# Mutations in a nanobody modelled against a bacterial heme-binding protein

The starting design was a nanobody (VHH) of 112 residues, posed against a largely helical surface of a bacterial heme-binding protein. Every structure and effect reported here was computed rather than measured.

Target sequence: MQVAVAQSVIGWEAATTAVHAAAQHADSLGIRVNIAVVDTGGNLAAFLRMPGAFLHSIDIAIDKAYTAASFGLPTSHWHAALQQESAAVREGIVRRPRFVVFGGGLPIKQADQRIGGIGVSGGSEAQDEACAQAGLAAIGLTL

Starting nanobody sequence: EVQLVESGGGLVQAGGSLRLSCVASGIIFSKNTLAWYRQPPGNERDWVATIIDVGALYADSVKGRFTVSRDNAKNTLYLQMNSLEPEDTATYYCWDVTLFIWGQGTLVTVSS

Predicted starting complex, target first:
Amino acid sequence: MQVAVAQSVIGWEAATTAVHAAAQHADSLGIRVNIAVVDTGGNLAAFLRMPGAFLHSIDIAIDKAYTAASFGLPTSHWHAALQQESAAVREGIVRRPRFVVFGGGLPIKQADQRIGGIGVSGGSEAQDEACAQAGLAAIGLTL
Amino acid sequence: EVQLVESGGGLVQAGGSLRLSCVASGIIFSKNTLAWYRQPPGNERDWVATIIDVGALYADSVKGRFTVSRDNAKNTLYLQMNSLEPEDTATYYCWDVTLFIWGQGTLVTVSS
Repeated sequence: MQVAVAQSVIGWEAATTAVHAAAQHADSLGIRVNIAVVDTGGNLAAFLRMPGAFLHSIDIAIDKAYTAASFGLPTSHWHAALQQESAAVREGIVRRPRFVVFGGGLPIKQADQRIGGIGVSGGSEAQDEACAQAGLAAIGLTL
Repeated sequence: EVQLVESGGGLVQAGGSLRLSCVASGIIFSKNTLAWYRQPPGNERDWVATIIDVGALYADSVKGRFTVSRDNAKNTLYLQMNSLEPEDTATYYCWDVTLFIWGQGTLVTVSS
């Protein structure tokens, strides 16, 4: 019996680079956002707030990262994914704490291994997701 | 119009060195997140290195052999490649990650 299992988690230099690149993309779009990276355990690994970003977007960015790390699914995909579930699941799961079902969160994967999640909040869903994609590209990853 | 133009590719023997350049026009690299990617023959593009204004990050396969740098005065991104191996054979692309702009690529061939 294997009592413990080795897991890869995002490193702090990669997490820091991802939030920085996401912020730079947000600046190029003329928006102000919060950006969070969490590891596979849901621990906050990096966070960056652009001054002027909405206060409520702080926790939303963190929860987008958390949701994406937890399920391995971009948060923009939840609408379609929930269409395949019972009404009880659709109505119940969105009431769970920290669950975010709108775009701006992306899983961080390396060679099909989940190592964390990135979340961006403060612009439109499409803008938030584009910023998250810039973060992943900066560390050599894609969805 | 915005263009990124890579240069410095060519044929080199294993163990040799090359320096790639990427010159931007129509934009200023200055504080942008910039990256090098490469596409080996018949394969997908692989990340090589990223530079931000305060540091650089490298793929494990090139760490210690490759160095990314930039010269803001010349609006140019560099990739210094040392101790080249046949596995480094690829088309190398410059990528402005901040603006989502790719260069056209420069071919590097490392012979054994």

Numbering is sequential along each chain and follows no antibody scheme. The binder's CDR1 lay against target A21 and Q24, while CDR2 reached E13, A14, H20, A138 and I139. CDR3 met Q24, H25, A134 and A138. In the framework, Y37 hydrogen-bonded to the backbone of target A137, and W47 rested on I139 and G140.

Each round mutated the baseline, meaning the best design up to that point, and was compared with it.

## Round 1: L to W at position 57

The binder's L57, in CDR2, lay against target E13, A14 and I139. Mutating it to W was predicted to weaken binding, and L57 stayed. The model could not place the variant reliably, perhaps because the broad indole ring needed more room than this site offered.

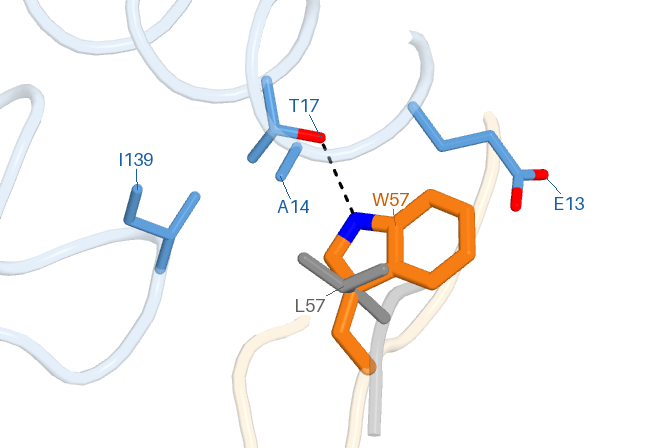
L to W at position 57 near target E13, A14, T17 and I139, with the old side chain gray, the new one orange and target residues blue. Each close-up shows one of several predicted models, with close polar atoms joined by dashes; the text follows the consensus of the predictions, so the two can differ.

## Round 2: L to I at position 57

The same leucine, with its contacts to target E13, A14 and I139, became its isomer isoleucine. Predicted affinity increased, and I57 entered the baseline. It kept I139 and exchanged E13 and A14 for T17. Branching closer to the backbone probably fitted the nonpolar surfaces of T17 and I139 better.

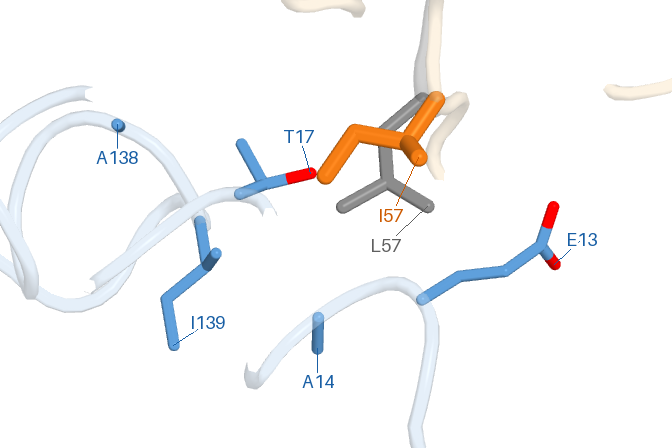
L to I at position 57, with target E13, A14, T17, A138 and I139.

## Round 3: T to M at position 33 and V to R at position 97

In CDR1, T33 touched target A21 and hydrogen-bonded through its backbone to Q24; in CDR3, V97 covered target A134 and A138. The double mutant was far less likely to bind, by the model, and was discarded. No dependable pose emerged. Either longer side chain could have crowded the target's alanines, and this round could not separate them.

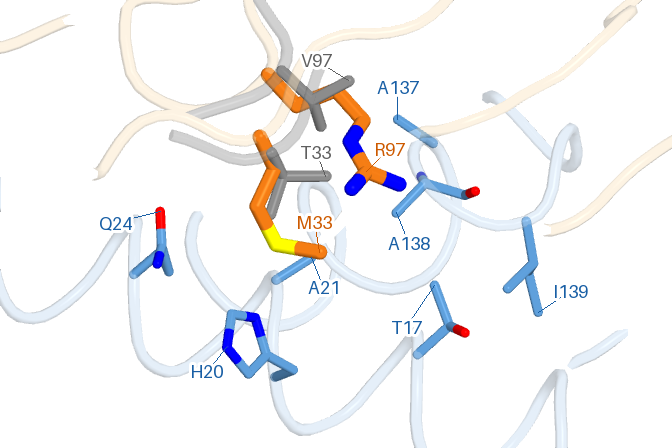
T to M at position 33 and V to R at position 97, overlaid on the earlier pose, near target A21, Q24, A137 and A138.

## Round 4: N to H at position 32 and L to V at position 99

Both binder residues were peripheral: N32 in CDR1 grazed target Q24, and L99 in CDR3 grazed S28. The predicted effect was positive, and both mutations were carried forward. H32 and V99 made the same faint contacts as their predecessors, so the contacts did not explain the gain, and neither mutation could be credited alone.

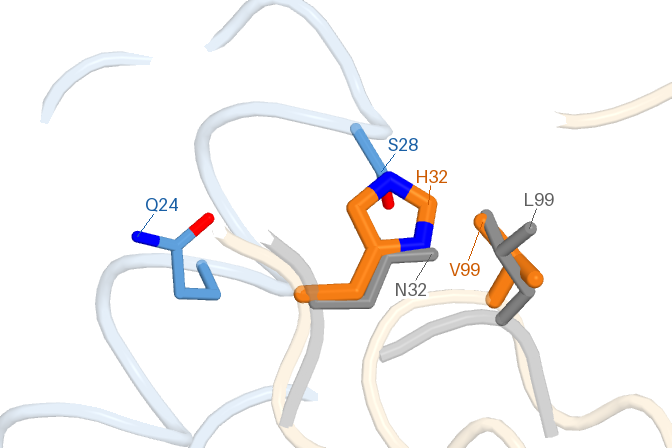
N to H at position 32 and L to V at position 99, with target Q24 and S28.

## Round 5: K to N at position 31 and V to Y at position 97

The backbone of binder K31, in CDR1, hydrogen-bonded to target Q24, while V97 sat against target A134. Predicted affinity fell sharply, leaving the baseline unchanged. The variant's placement was uncertain. A bulky tyrosine pressed against the helix was a plausible cause, although N31 may have contributed.

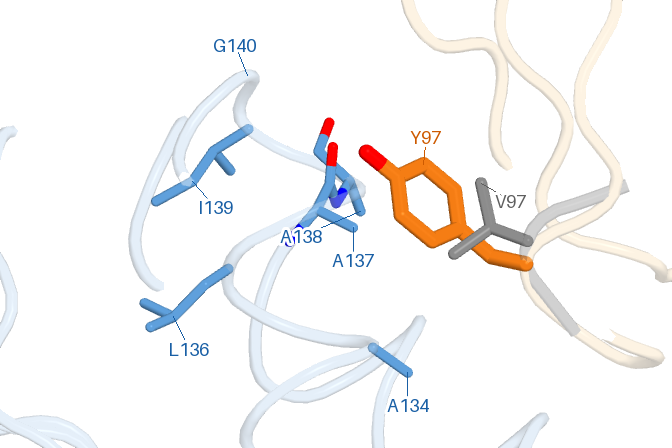
V to Y at position 97, overlaid on the earlier pose, with target A134 and L136 to G140.

## Round 6: V to I at position 97

This mutation added one carbon to the binder valine that touched target A134. It was predicted to strengthen binding greatly and was adopted. I97 spanned target A134, A137 and A138, whose small methyl side chains offer a shallow hydrophobic patch that isoleucine probably filled more completely. The gain came despite the loss of the hydrogen bond from the binder's K31 backbone to Q24.

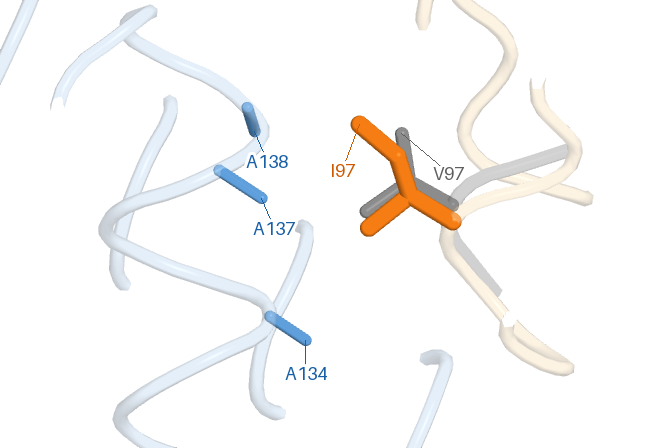
V to I at position 97, with target A134, A137 and A138.

## Round 7: I to Y at position 52

The binder's I52, in CDR2, leaned on target H20. With tyrosine there, the predicted effect was strongly negative, and I52 was retained. The model found no convincing arrangement of the complex, suggesting that a long, rigid aromatic side chain was hard to accommodate beside H20.

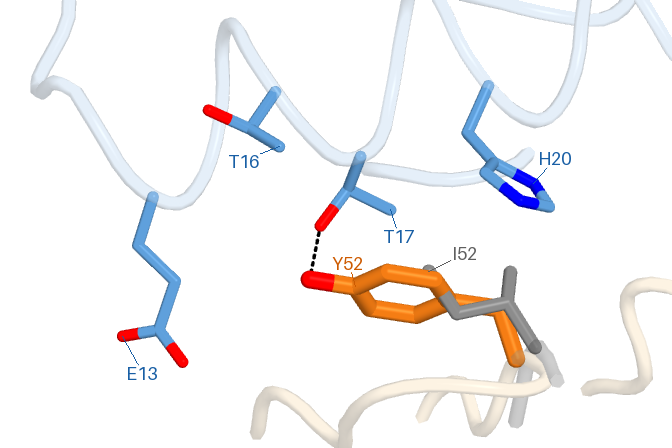
I to Y at position 52, with target E13, T16, T17 and H20.

## Round 8: V to R at position 99

Binder V99 made only glancing contact with target S28. Arginine left predicted affinity essentially unchanged, so the baseline kept V99. R99 also just brushed S28. A side chain at the rim can often extend into solvent, which may explain why the added length and charge mattered so little.

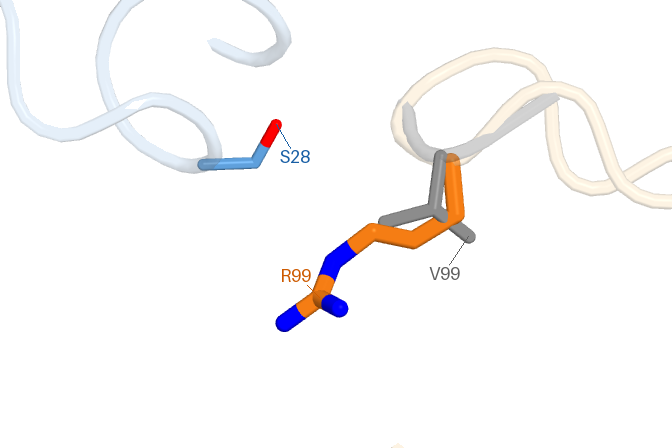
V to R at position 99, with target S28.

## Round 9: K to H at position 31

By this stage, binder K31 scarcely reached target Q24. The histidine variant was about as likely to bind, by the model, and was not adopted. H31 remained similarly marginal, and a new contact between binder W95 and target T142 brought no evident benefit. The side chain at position 31 appeared to contribute little.

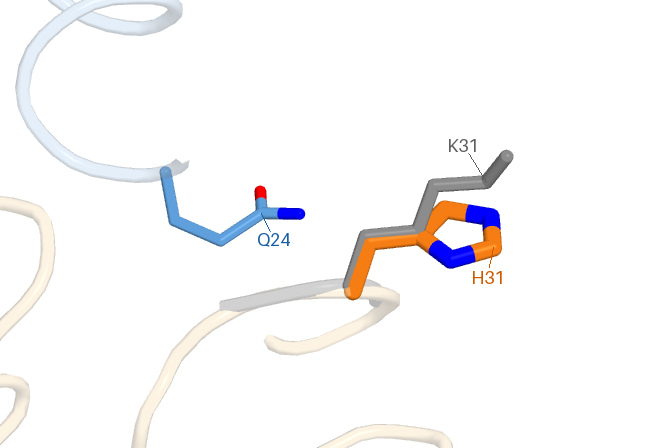
K to H at position 31, with target Q24.

## Round 10: I to V at position 52 and I to Y at position 97

Binder I52 contacted target H20, and I97 covered A134, A137 and A138. Together the mutations were predicted to weaken binding severely, and both isoleucines stayed. As in round 5, a variant containing Y97 could not be positioned with confidence. This pointed to crowding by the ring, but tyrosine was never tested alone here, and the effect of V52 remained unknown.

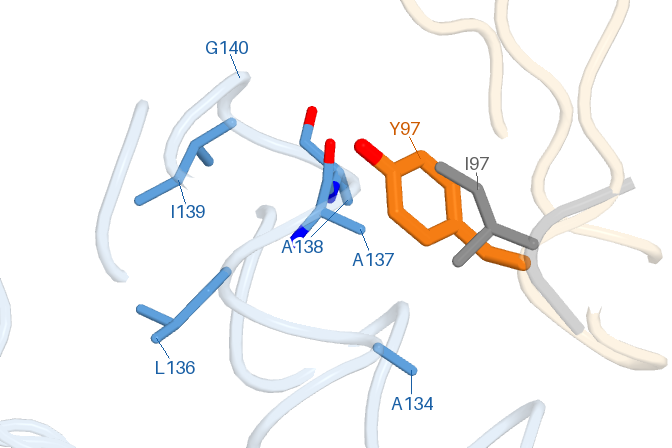
I to Y at position 97, overlaid on the earlier pose, with target A134 and L136 to G140.

## Round 11: I to R at position 97

Here the binder's I97, seated on target A134, A137 and A138, was mutated alone. Predicted affinity decreased steeply, and arginine was rejected. No reliable pose was obtained. The alanines offer a charged group no partner and probably little room, so R97 could by itself have accounted for the result of round 3.

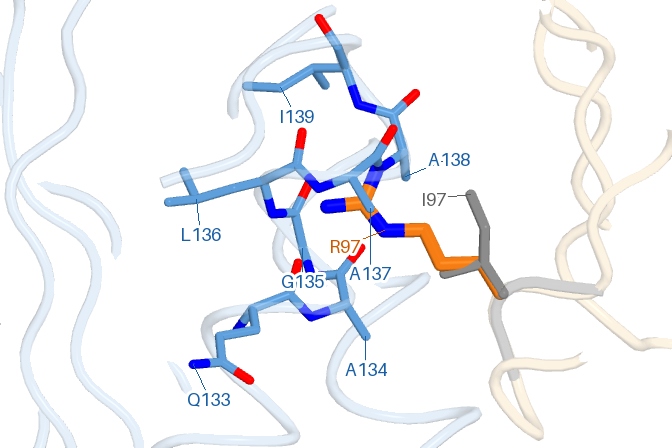
I to R at position 97, overlaid on the earlier pose, with target Q133 to I139.

## Round 12: T to H at position 33

The binder's T33 rested against target A21. Histidine made the design much less likely to bind, by the model, and was set aside. The complex had no well-defined pose. Threonine apparently occupied a space too tight for an imidazole ring, a reading also compatible with the methionine variant of round 3.

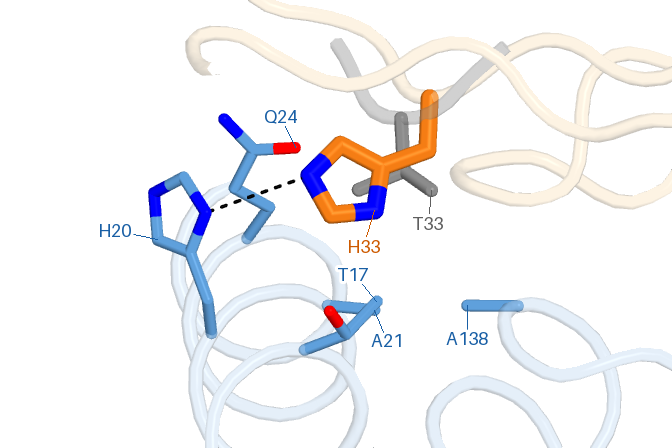
T to H at position 33, with target T17, H20, A21, Q24 and A138.

## Round 13: I to N at position 57 and F to L at position 100

Binder I57 touched target T17 and I139, while F100, in CDR3, lay across H25, Q133 and A134. The predicted effect was large and negative, and neither mutation was kept. N57 hydrogen-bonded to T17 but lost I139, L100 retained only H25, and the binder's K31 backbone regained its bond to Q24. The new hydrogen bonds seemingly could not replace the lost packing, though each mutation's share was unresolved.

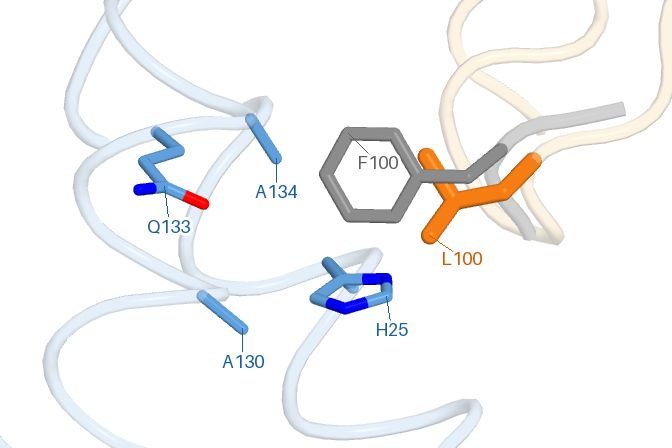
F to L at position 100, with target H25, A130, Q133 and A134.

## Round 14: T to N at position 98

In CDR3, T98 nestled against target Q24 and hydrogen-bonded through its backbone to H25 and S28. Asparagine was predicted to weaken binding substantially, so T98 remained. N98 still touched Q24 and kept the backbone bond to H25, while its side chain bonded to S28 and the Q24 backbone. These contacts did not explain the loss; threonine's branched shape may have supported the loop better.

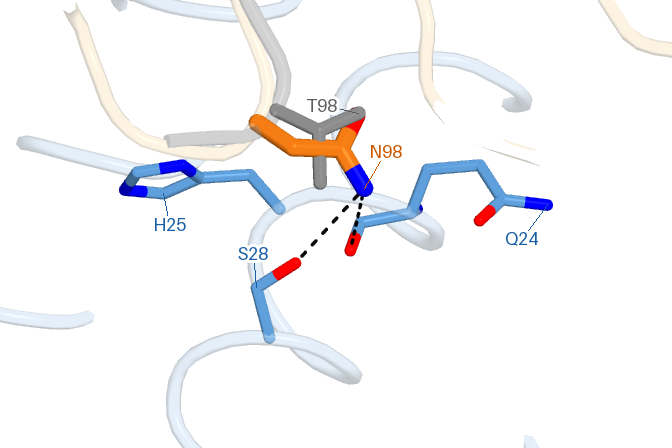
T to N at position 98, with target Q24, H25 and S28.

## Round 15: I to G at position 97

This mutation removed the binder side chain covering target A134, A137 and A138. Predicted affinity decreased, and the baseline stood. G97 only skimmed A134, presumably leaving the hydrophobic patch unfilled. The penalty was milder than for arginine, suggesting that a gap was more tolerable than a long, charged occupant.

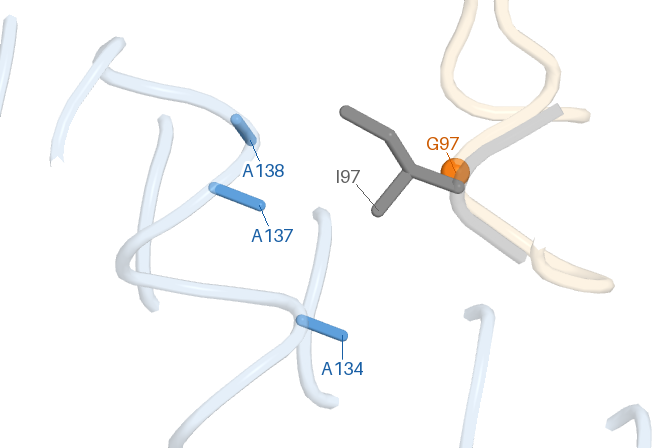
I to G at position 97, with target A134, A137 and A138.

## Round 16: I to L at position 52 and I to K at position 57

Within CDR2, I52 met target H20, and I57 met T17 and I139. The pair was less likely to bind, by the model, and was dropped. L52 touched T17 and H20, K57 formed a salt bridge with target E13, and binder K31 and T33 recovered hydrogen bonds to Q24. K57 had left I139, however, and an exposed salt bridge may have been poor compensation. A cost from L52 could not be excluded.

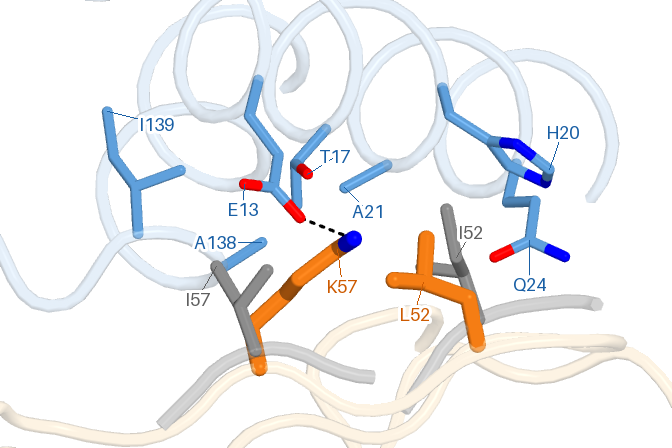
I to L at position 52 and I to K at position 57, near target E13, T17, H20 and I139.

## Round 17: G to T at position 55 and I to L at position 57

Binder G55, in CDR2, had no consistent contact with the target, whereas I57 lay on T17 and I139. The predicted effect was negative, and the baseline was retained. T55 grazed target E13, and L57 held T17 but not I139; binder K31 and T33 again bonded to Q24. The result agreed with the preference for isoleucine in round 2, although losing a flexible glycine may also have mattered.

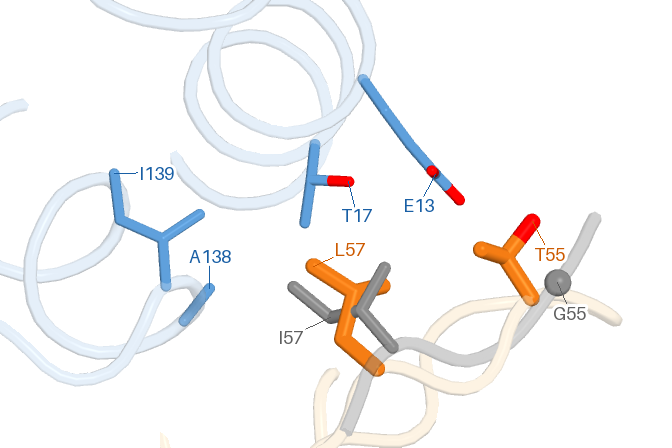
G to T at position 55 and I to L at position 57, with target E13, T17, A138 and I139.

## Round 18: I to R at position 52

The binder isoleucine beside target H20 was mutated to arginine. Predicted affinity dropped greatly, and I52 stayed. R52 contacted T17 and H20 without forming a salt bridge, while binder K31 and T33 regained their bonds to Q24. Together with the tyrosine result, this suggested that the site disfavored large side chains with polar ends.

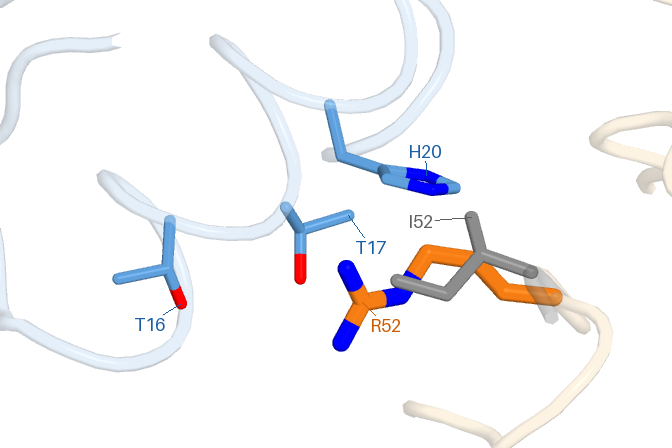
I to R at position 52, with target T16, T17 and H20.

## The resulting design

The best design was the baseline established in round 6. It carried N to H at position 32, L to I at position 57, V to I at position 97 and L to V at position 99. Its interface was modelled with confidence, and its predicted binding was far stronger than that of the starting design.

Final nanobody sequence: EVQLVESGGGLVQAGGSLRLSCVASGIIFSKHTLAWYRQPPGNERDWVATIIDVGAIYADSVKGRFTVSRDNAKNTLYLQMNSLEPEDTATYYCWDITVFIWGQGTLVTVSS

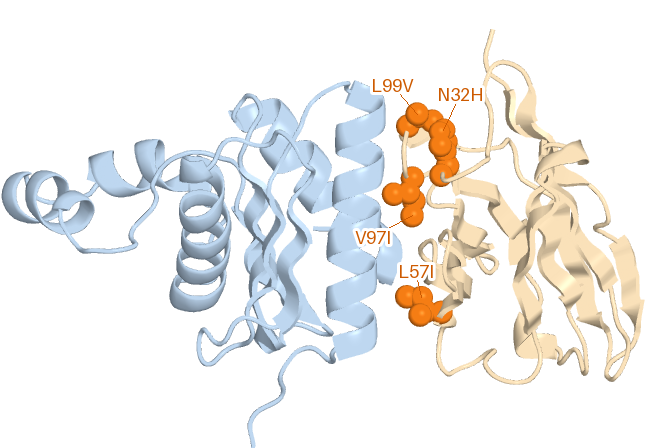
The final complex, with the target pale blue, the binder pale orange and side chains that differ from the start shown as orange spheres.

## What the predictions favored for this target

The predictions favored closely fitted, medium-sized hydrophobic side chains. The clearest case was binder position 97, where isoleucine covered target A134, A137 and A138 and outperformed valine, glycine and arginine. Isoleucine was also preferred at position 57, against T17 and I139, and at position 52, against H20. Compact threonines suited position 33, against A21, and position 98, beside Q24, H25 and S28.

The binder's F100 spanned target H25, Q133 and A134, though an aromatic ring's importance there was not tested in isolation. Binder Y37 and T50 bonded to the backbone of target A137 and A138, W47 covered I139 and G140, and W95 touched A137; these were never mutated. Peripheral positions 31 and 99 tolerated histidine and arginine, respectively.

The predictions argued against bulky or charged side chains at positions 52 and 97, and against large rings at positions 33 and 57. They also discouraged trading packing for polar contacts: several variants gained hydrogen bonds to Q24, and one a salt bridge to E13, yet were predicted to bind more weakly.